Fitting a nanobody to a Rhodococcus DUF7352 protein

A surface that mixes acidic side chains with greasy ones poses a double problem. A binder has to cover the nonpolar parts closely, yet give each charged group it buries a partner to replace the water it displaces. The target here, a DUF7352 domain-containing protein from Rhodococcus, presents such a surface across its strands and loops. All structures and binding effects below are model predictions, and experiments might show something different.

The target sequence, possibly one domain of the protein: MTIRTRVHRTEIPITDETVQTLRGYRRAIAVAPSRRAPTECLEVWYECADIDEDMTVRFHVHGTGHPFTHDRINAPHVGTVFTHDSQLVWHVYAEYPVSEALQ

The starting nanobody: EVQLVESGGGVVQPGGSLRLSCVASRIIVSSRYMAWYRQTPGNQRDWLATIGSNGRLAYADSVKGRFTVSRDNAKNTVYLQMNSLRPEDTALYYCRDILKSYWGQGTLVTVSS

Folding the sequences together gives this model.
Amino acid sequence: MTIRTRVHRTEIPITDETVQTLRGYRRAIAVAPSRRAPTECLEVWYECADIDEDMTVRFHVHGTGHPFTHDRINAPHVGTVFTHDSQLVWHVYAEYPVSEALQ
Amino acid sequence: EVQLVESGGGVVQPGGSLRLSCVASRIIVSSRYMAWYRQTPGNQRDWLATIGSNGRLAYADSVKGRFTVSRDNAKNTVYLQMNSLRPEDTALYYCRDILKSYWGQGTLVTVSS
């Protein structure tokens, strides 16, 4: 049996920490200002498997020059985005996912 | 509990000036991305200006050149200096800690003859 993979999109607010439940999530691959609400949200694209398993993912949004408050060893960098007419810069990280079935 | 308390709103004639204040408790404004928003009835809150923890300033096009965001770290206060006010600036003005999404209760600014 071959498990198919694809790219999906989600939206996160521009806040320092956001937890989402994403079906089949594997890893985040890109981030950009939200096309719907560019001063309030980011769009995140992620690879996912076509499986019936919910994954908990914690995203971090961090401003340039701001000290880190969380361990980055388990939160790979996803991308750096410019918002607010390129006046603000955000660095986005996503923790390795945790399966809800293993809780 | 974090509180953001806006003040300095009032009634002013077109062309006038006001300075709004946002006093914060239980957070340090110099370590935050602090922003001003405004809201008119029936509309979403509109972003106006941001002062980042790194000192970076950002302004919406509608207020560039007229509004200035600043802060006083000793007073843990963020300011919005509003000059050349117009009737369309009439709104409820909010202070926000962006990355935590903390909001104040707002202060009303009315620009009319």
């Amino acid at each position: 049996m071959t498990i198919r993979t694809r790219v999906h999109r989600t939206e996160i607010p521009i806040t320092d920490e956001t937890v989402q439940t994403l079906r089949g999530y594997r890893r985040a691959i890109a981030v950009a200002p939200s096309r719907r609400a560019p001063t309030e949200c980011l769009e995140v694209w992620y690879e996912c498997a076509d499986i019936d398993e919910d994954m908990t993912v914690r995203f971090h949004v961090h401003g340039t020059g701001h000290p880190f408050t969380h361990d980055r060893i388990n939160a790979p960098h996803v991308g750096t985005v410019f918002t607010h007419d390129s006046q603000l810069v955000w660095h986005v990280y996503a923790e390795y996912p945790v399966s809800e079935a293993l809780q | 509990e974090v509180q953001l308390v806006e003040s300095g709103g009032g009634v002013v004639q077109p062309g006038g000036s006001l300075r709004l204040s946002c006093v914060a408790s239980r957070i340090i404004v110099s370590s935050r991305y602090m922003a001003w928003y405004r809201q008119t009835p029936g509309n979403q809150r509109d972003w106006l200006a941001t002062i980042g923890s790194n000192g970076r300033l950002a302004y919406a096009d509608s207020v560039k050149g007229r509004f200035t965001v600043s802060r006083d770290n000793a007073k843990n206060t963020v300011y919005l200096q509003m000059n050349s006010l117009r009737p369309e600036d009439t709104a409820l003005y909010y202070c926000r800690d962006i990355l935590k999404s903390y909001w104040g209760q707002g202060t009303l600014v009315t620009v009319s003859s």

Residues are numbered sequentially along each chain, not by an antibody numbering scheme. The nanobody uses its three binding loops, CDR1 to CDR3, and part of its framework, where Tyr37 meets the target's Glu40 and Trp47 rests against the target's Thr39 and His84. Each step mutates the current lead, meaning the best design so far, and is judged against it.

The first step is R96T/I98S, in CDR3. Arg96 forms a salt bridge with the target's Glu40, while Ile98 only grazes the target's Ile14 and Thr15. Predicted binding is much weaker. The model cannot place the variant with confidence, so its contacts are unknown. Threonine cannot replace the positive charge, which is a plausible cause, although Ile98 may also help shape the loop.

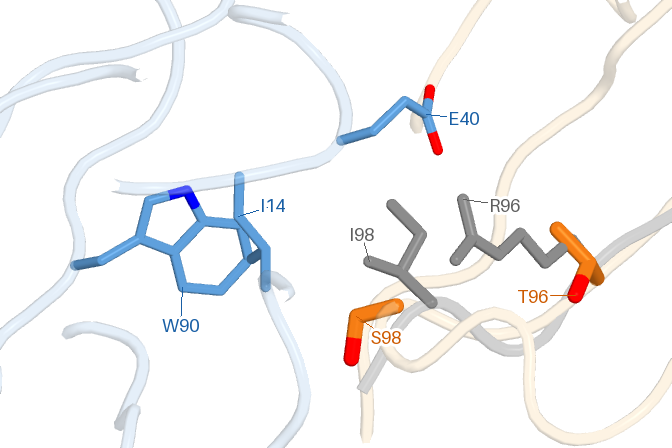
R96T/I98S laid onto the earlier pose near the target's Ile14, Glu40 and Trp90, with old side chains gray, new ones orange and target residues blue. These views use one predicted model apiece and draw its polar contacts as dashes; the discussion ignores those that don't recur across predictions.

Next, R32G/R96D changes the same partner of Glu40, along with Arg32 in CDR1, which brushes the target's His66. Computed binding goes down sharply, and again no reliable complex emerges. Aspartate would bring a negative charge toward a glutamate, and glycine may loosen CDR1. Both results fit a need for a positive charge at 96, though neither isolates it.

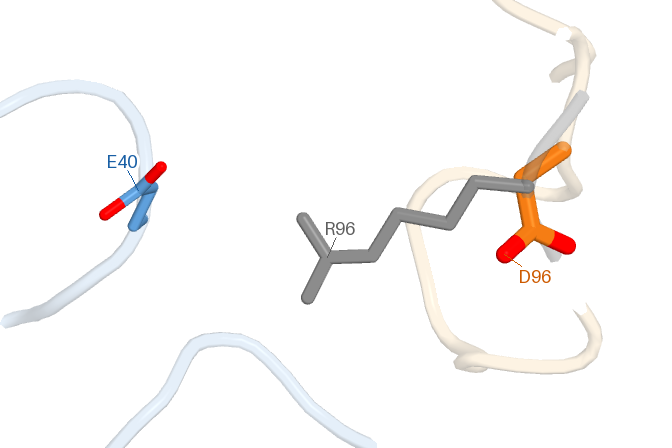
R96D beside the target's Glu40.

S53R/R56K alters CDR2, where Ser53 hydrogen-bonds to the target's His66 and Arg56 lies against the target's Leu88. Predicted binding is essentially unchanged. Arg53 leans on His66 and hydrogen-bonds to the backbone of the target's Gly65, while Lys56 makes only light contact with the target's Gln87. Gains and losses may cancel, and the starting design remains the current lead.

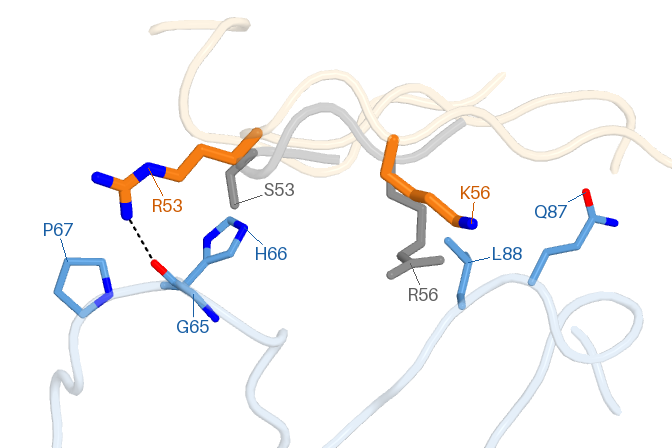
S53R/R56K with the target's Gly65, His66, Gln87 and Leu88.

I98P/K100Y returns to the lightly engaged Ile98 and also replaces Lys100, which lies against the target's Asp16 and forms a salt bridge with it. The pair is expected to hurt badly, and the variant's position is uncertain. Tyrosine gives up the charge pairing, and proline restricts the backbone just before Leu99, a major contact residue of the nanobody. Either could be responsible.

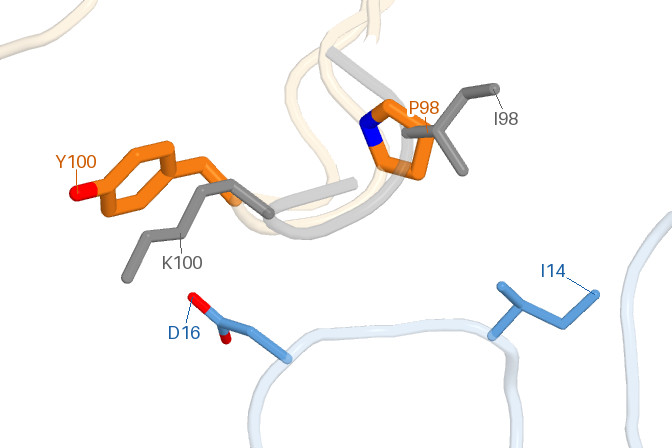
I98P/K100Y laid onto the earlier pose, near the target's Ile14 and Asp16.

Y33W/K100E combines another substitute for Lys100 with a change in CDR1, where Tyr33 sits against the target's Gly63, Leu88 and Trp90. This variant is predicted to bind far more weakly, with no dependable arrangement on the target. Glutamate would repel Asp16, and tryptophan's double ring may be too large for the space tyrosine occupies.

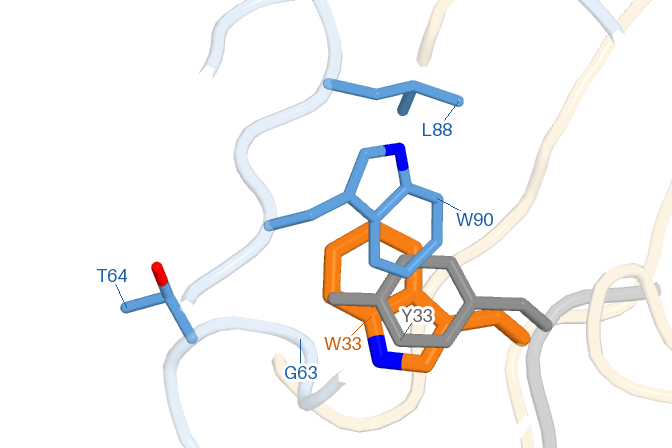
Y33W among the target's Gly63, Thr64, Leu88 and Trp90.

In S31I/L99G, the first mutation replaces a CDR1 serine whose backbone hydrogen-bonds to the target's His66. The second replaces the leucine that touches the target's Ile14, Thr15, Asp16, Val61 and Trp90 and makes a backbone-to-backbone hydrogen bond with Asp16. The combination is predicted to diminish binding greatly, and the model settles on no convincing complex. Glycine is the likelier culprit, since it would leave a largely nonpolar patch uncovered and make the loop more flexible.

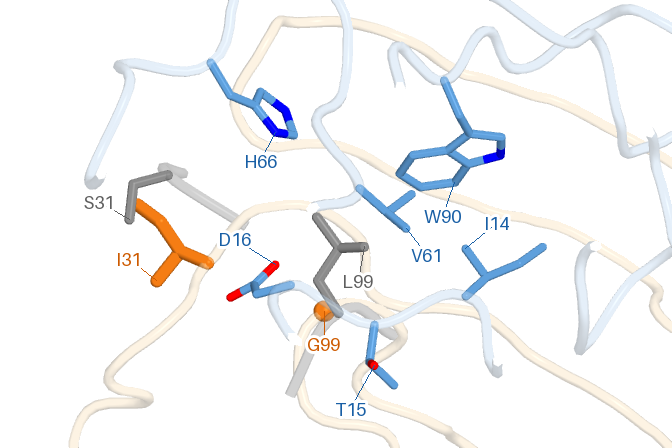
S31I/L99G with the target's Ile14, Asp16, Val61, His66 and Trp90.

S31T/R56Q revisits Ser31, with its backbone bond to His66, and Arg56, with its contact to Leu88. Computed binding goes up, and this variant becomes the current lead. Thr31 only skims His66, while Gln56 stays against Leu88. These contacts do not explain the gain. A neutral side chain may be easier to hold beside a leucine than a charged one, but the two mutations cannot be separated.

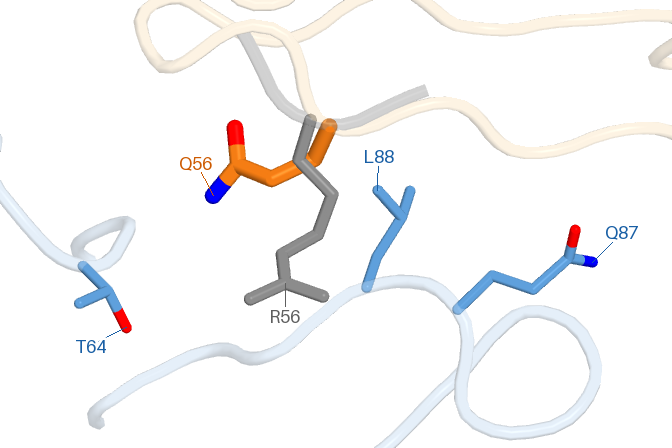
R56Q near the target's Thr64, Gln87 and Leu88.

The next step is N54Q/L99I. In the current lead, Asn54 of CDR2 hydrogen-bonds to the backbone of the target's Thr64, and Leu99 covers Ile14, Thr15, Asp16 and Trp90. Predicted binding is much weaker. Gln54 touches the target's Thr64 and Gly65 without the hydrogen bond, and the nanobody's Ser53 loses its bond to His66. Ile99 trades Ile14 for Val61 and keeps the backbone bond to Asp16. The longer amide may disturb the polar contacts of CDR2, though isoleucine's branching next to the backbone could also cost something.

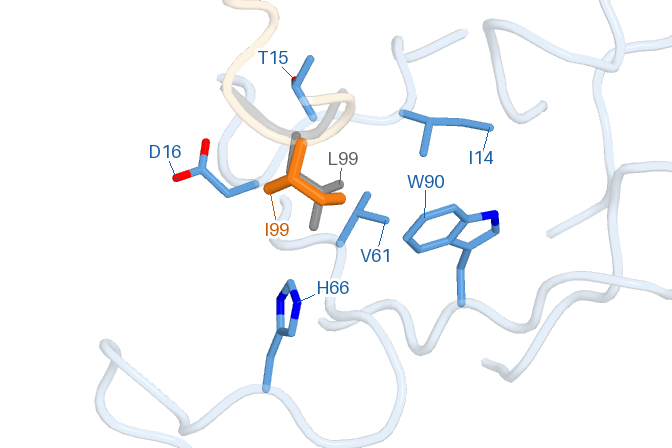
L99I with the target's Ile14, Thr15, Asp16, Val61 and Trp90.

Y33H/Y59Q replaces two tyrosines. Tyr33 now contacts the target's Gly63, His66, Leu88 and Trp90, and Tyr59 in CDR2 hydrogen-bonds through its backbone to the target's Gln87. The variant is predicted to bind much more weakly. Gln59 keeps that bond, but His33 retains only His66 and Trp90. Elsewhere, the nanobody's Tyr37 leaves Glu40 and its Trp47 leaves Thr39, while Arg32 gains a salt bridge to Asp16, Ile98 reaches Trp90 and Leu99 reaches Val61. A smaller, more polar ring may fill the site poorly and let the nanobody tilt.

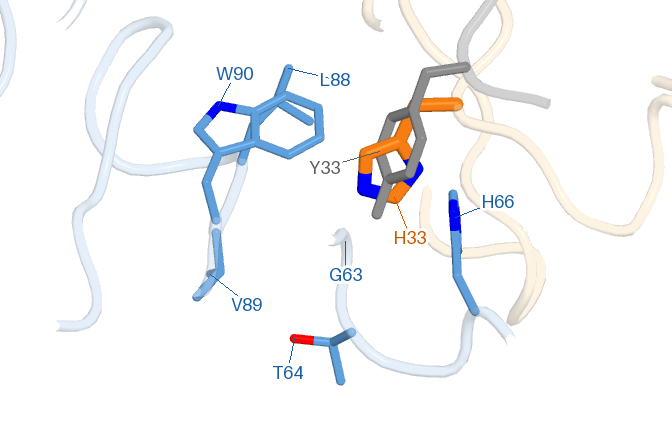
Y33H among the target's Gly63, His66, Leu88 and Trp90.

Y33I/K100R tries an aliphatic side chain in place of the same tyrosine and swaps the lysine paired with Asp16 for arginine. Again computed binding goes down steeply. Arg100 keeps the salt bridge but lies less closely against Asp16, and Ile33 misses Gly63 and Leu88. The same loop contacts appear and the same framework contacts vanish as in the previous step. That shared pattern suggests that isoleucine, too, is a poor stand-in for the broad ring.

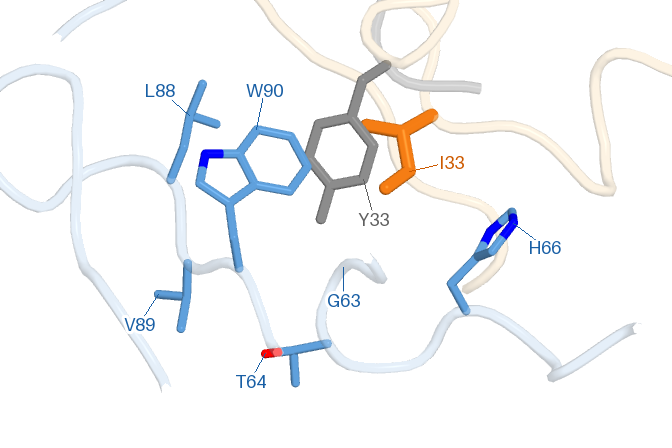
Y33I among the target's Gly63, His66, Leu88 and Trp90.

R32Q/S101K changes two peripheral residues: Arg32 brushes the target's His66, and Ser101 in CDR3 brushes the target's Thr15. This step is expected to hurt, though less severely. Gln32 remains marginal, but Lys101 lies against Thr15 and binds Glu40 through both a salt bridge and a hydrogen bond to its backbone. Tyr33, Ile98 and Leu99 also gain contacts. However, Tyr37 sits less snugly on Glu40, Trp47 leaves Thr39, and Ser53 loses its bond to His66. The new interactions apparently fail to repay those they displace.

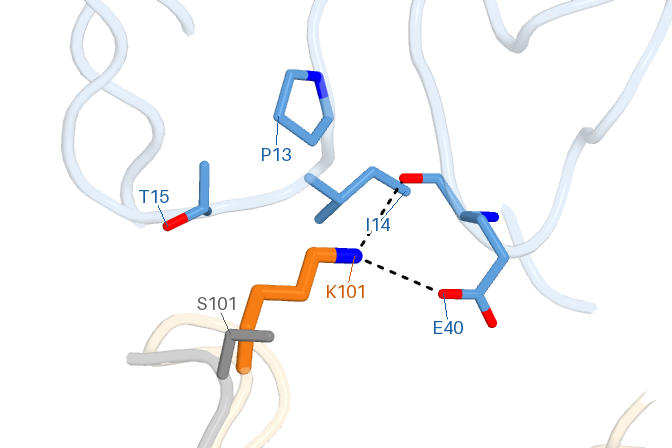
S101K near the target's Ile14, Thr15 and Glu40.

A58D/K100S replaces Ala58, a CDR2 residue tucked against the target's Gln87 and Leu88, together with the lysine that pairs with Asp16. Predicted binding is far weaker, and no trustworthy placement is found. Both mutations are chemically suspect: aspartate would put a charge against a leucine, and serine cannot form a salt bridge.

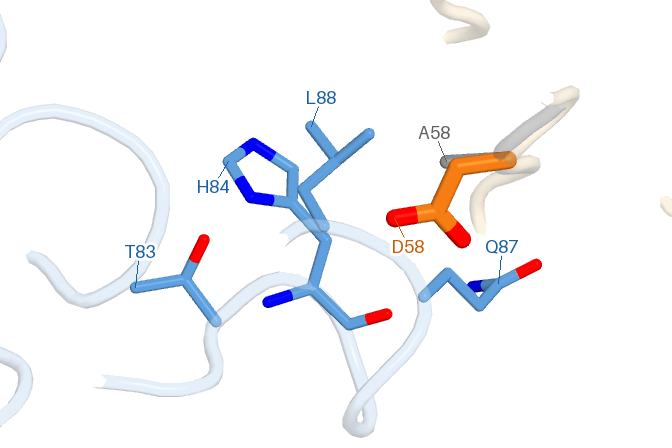
A58D laid onto the earlier pose, near the target's His84, Gln87 and Leu88.

In T50Y/S101P, the outgoing residues are Thr50 of CDR2, which rests on the target's Leu88, and Ser101, at the edge of Thr15. The pair is predicted to diminish binding substantially. Tyr50 still meets Leu88, while Pro101 has no lasting contact. As with His33 and Ile33, the framework loses its hold on Thr39 and Glu40 while Arg32, Ile98 and Leu99 gain contacts. Extra bulk at 50 may push the nanobody into that same arrangement, or proline may distort CDR3.

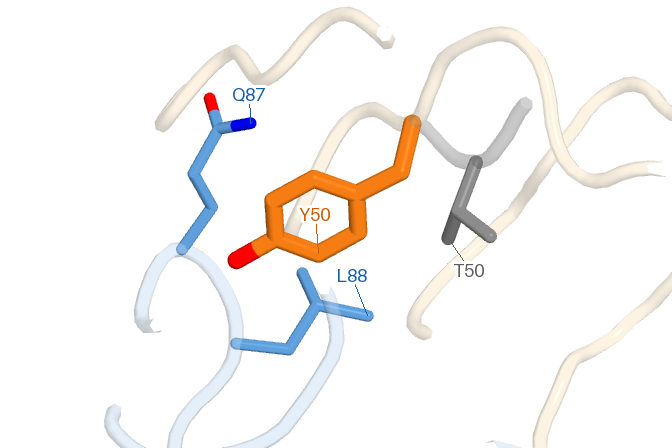
T50Y beside the target's Gln87 and Leu88.

R32M/A58W exchanges the arginine bordering His66 and the alanine nestled against Gln87 and Leu88. Computed binding goes down by a wide margin, and the model is unsure where the nanobody sits. A space that suits a methyl group probably cannot take tryptophan, although losing Arg32 may contribute.

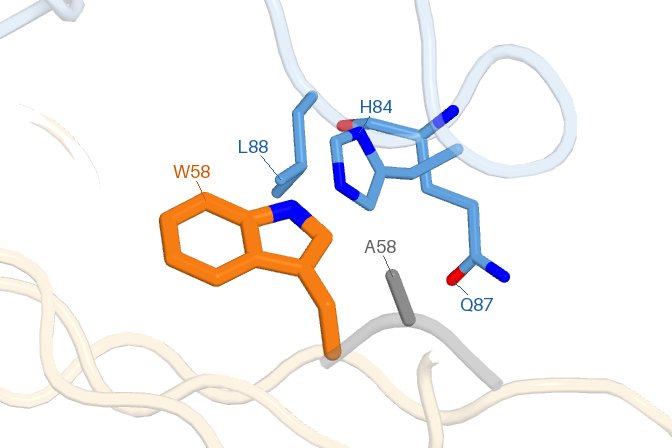
A58W near the target's His84, Gln87 and Leu88.

I98V/L99M changes neighbors in CDR3. Ile98 grazes Ile14 and Thr15, and Leu99 covers those two target residues plus Asp16 and Trp90. This variant is predicted to bind more tightly and becomes the current lead. Val98 touches as lightly as isoleucine did. Met99 keeps the leucine's contacts, including the backbone bond to Asp16, and adds Val61. Its flexible, unbranched chain may fit the patch better. Reaching Val61 is not sufficient by itself, since Ile99 does so too, and Val98 may share the credit.

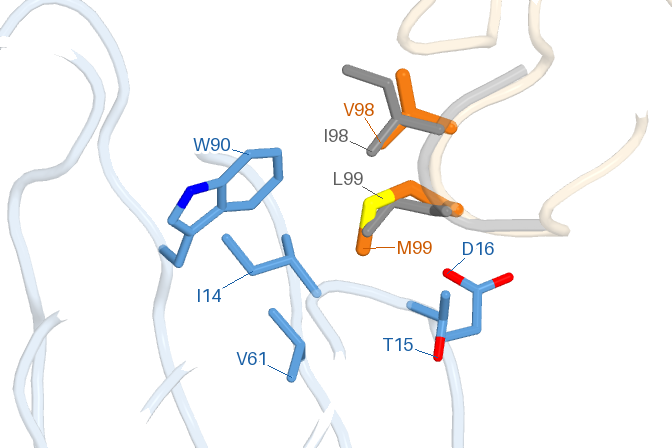
I98V/L99M with the target's Ile14, Thr15, Asp16, Val61 and Trp90.

R32Y/Y33R swaps two adjacent CDR1 residues. In the current lead, Arg32 has no persistent contact, and Tyr33 lies against the target's Gly63 and Trp90. The swap is expected to hurt greatly, and it yields no credible complex. Arginine at 33 would probably bury a charge where a neutral ring had been.

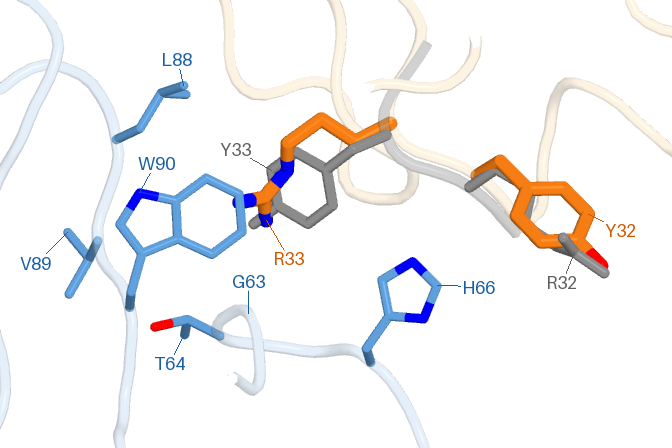
R32Y/Y33R near the target's Gly63, His66, Leu88 and Trp90.

T31I/Y33F replaces the threonine that skims His66 and removes the hydroxyl from the ring against Gly63 and Trp90. The step is predicted to boost binding, and the variant takes over as the current lead. Ile31 makes no steady contact, but Phe33 keeps both partners and adds His66. The nanobody's Arg32 and Asn54 also close in on His66, with Asn54 adding a backbone hydrogen bond, while Met99 lets go of Ile14. Phenylalanine preserves the six-membered ring and may seat more easily without a hydroxyl, though Ile31 could help indirectly. Its presence here also supports blaming glycine in S31I/L99G.

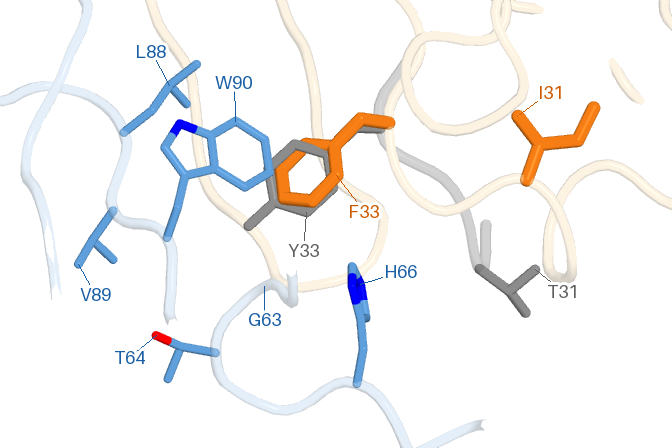
T31I/Y33F near the target's Gly63, His66, Leu88 and Trp90.

Q56Y/K100H changes the glutamine resting on Leu88 and the lysine paired with Asp16. Predicted binding is much weaker. The nanobody shifts on the target, leaving Tyr56 faintly touching the target's Arg26 and Met55, and His100 without a stable partner. Histidine is mostly uncharged at neutral pH, so a lost salt bridge is a plausible cause, as is the bulk of tyrosine.

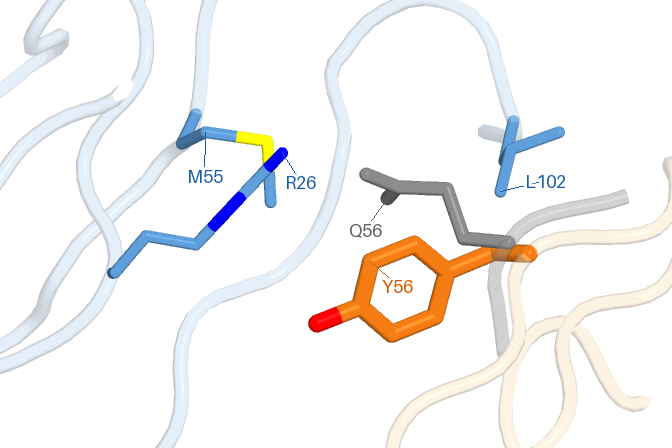
Q56Y near the target's Arg26, Met55 and Leu102, with the old binder laid onto the new pose.

The best design overall is the lead produced by T31I/Y33F, which carries S31I/Y33F/R56Q/I98V/L99M relative to the start. Its predicted binding is much stronger than the starting nanobody's, and its interface is modelled with confidence.

Its sequence: EVQLVESGGGVVQPGGSLRLSCVASRIIVSIRFMAWYRQTPGNQRDWLATIGSNGQLAYADSVKGRFTVSRDNAKNTVYLQMNSLRPEDTALYYCRDVMKSYWGQGTLVTVSS

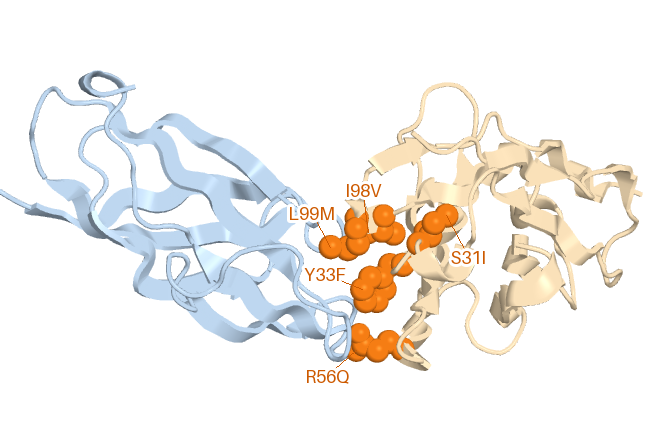
The final complex, with the target pale blue, the nanobody pale orange and the side chains that differ from the start as orange spheres.

On this target, the predictions favor nonpolar side chains of the proper shape around Trp90. At nanobody position 33 that means a six-membered ring, with phenylalanine covering the target's Gly63, His66 and Trp90. At 99 it means a flexible chain such as methionine, reaching the target's Val61 and Trp90 while its backbone bonds to Asp16. Beside the target's Leu88, they favor compact residues at 50 and 58 and a neutral glutamine at 56.

Around that core, the favored designs keep Arg96 opposite the target's Glu40 and Lys100 opposite its Asp16, which Arg32 also pairs with in the best design. They retain the hydrogen bonds of Asn54 and Ser53 to the target's Thr64 and His66, the backbone bond from Tyr59 to its Gln87, and the framework contacts of Tyr37 and Trp47. The nanobody's Asp61 stays near the like-charged Asp85 of the target, a possible repulsion that no step tests.

The predictions argue against removing or reversing the charges at 96 and 100, stripping the side chain from 99, changing the ring size at 33, and adding bulk or charge at 58. New contacts that come at the expense of the framework's grip are also disfavored. Because every step changes two residues, these preferences are inferences from patterns, firmest where several variants agree.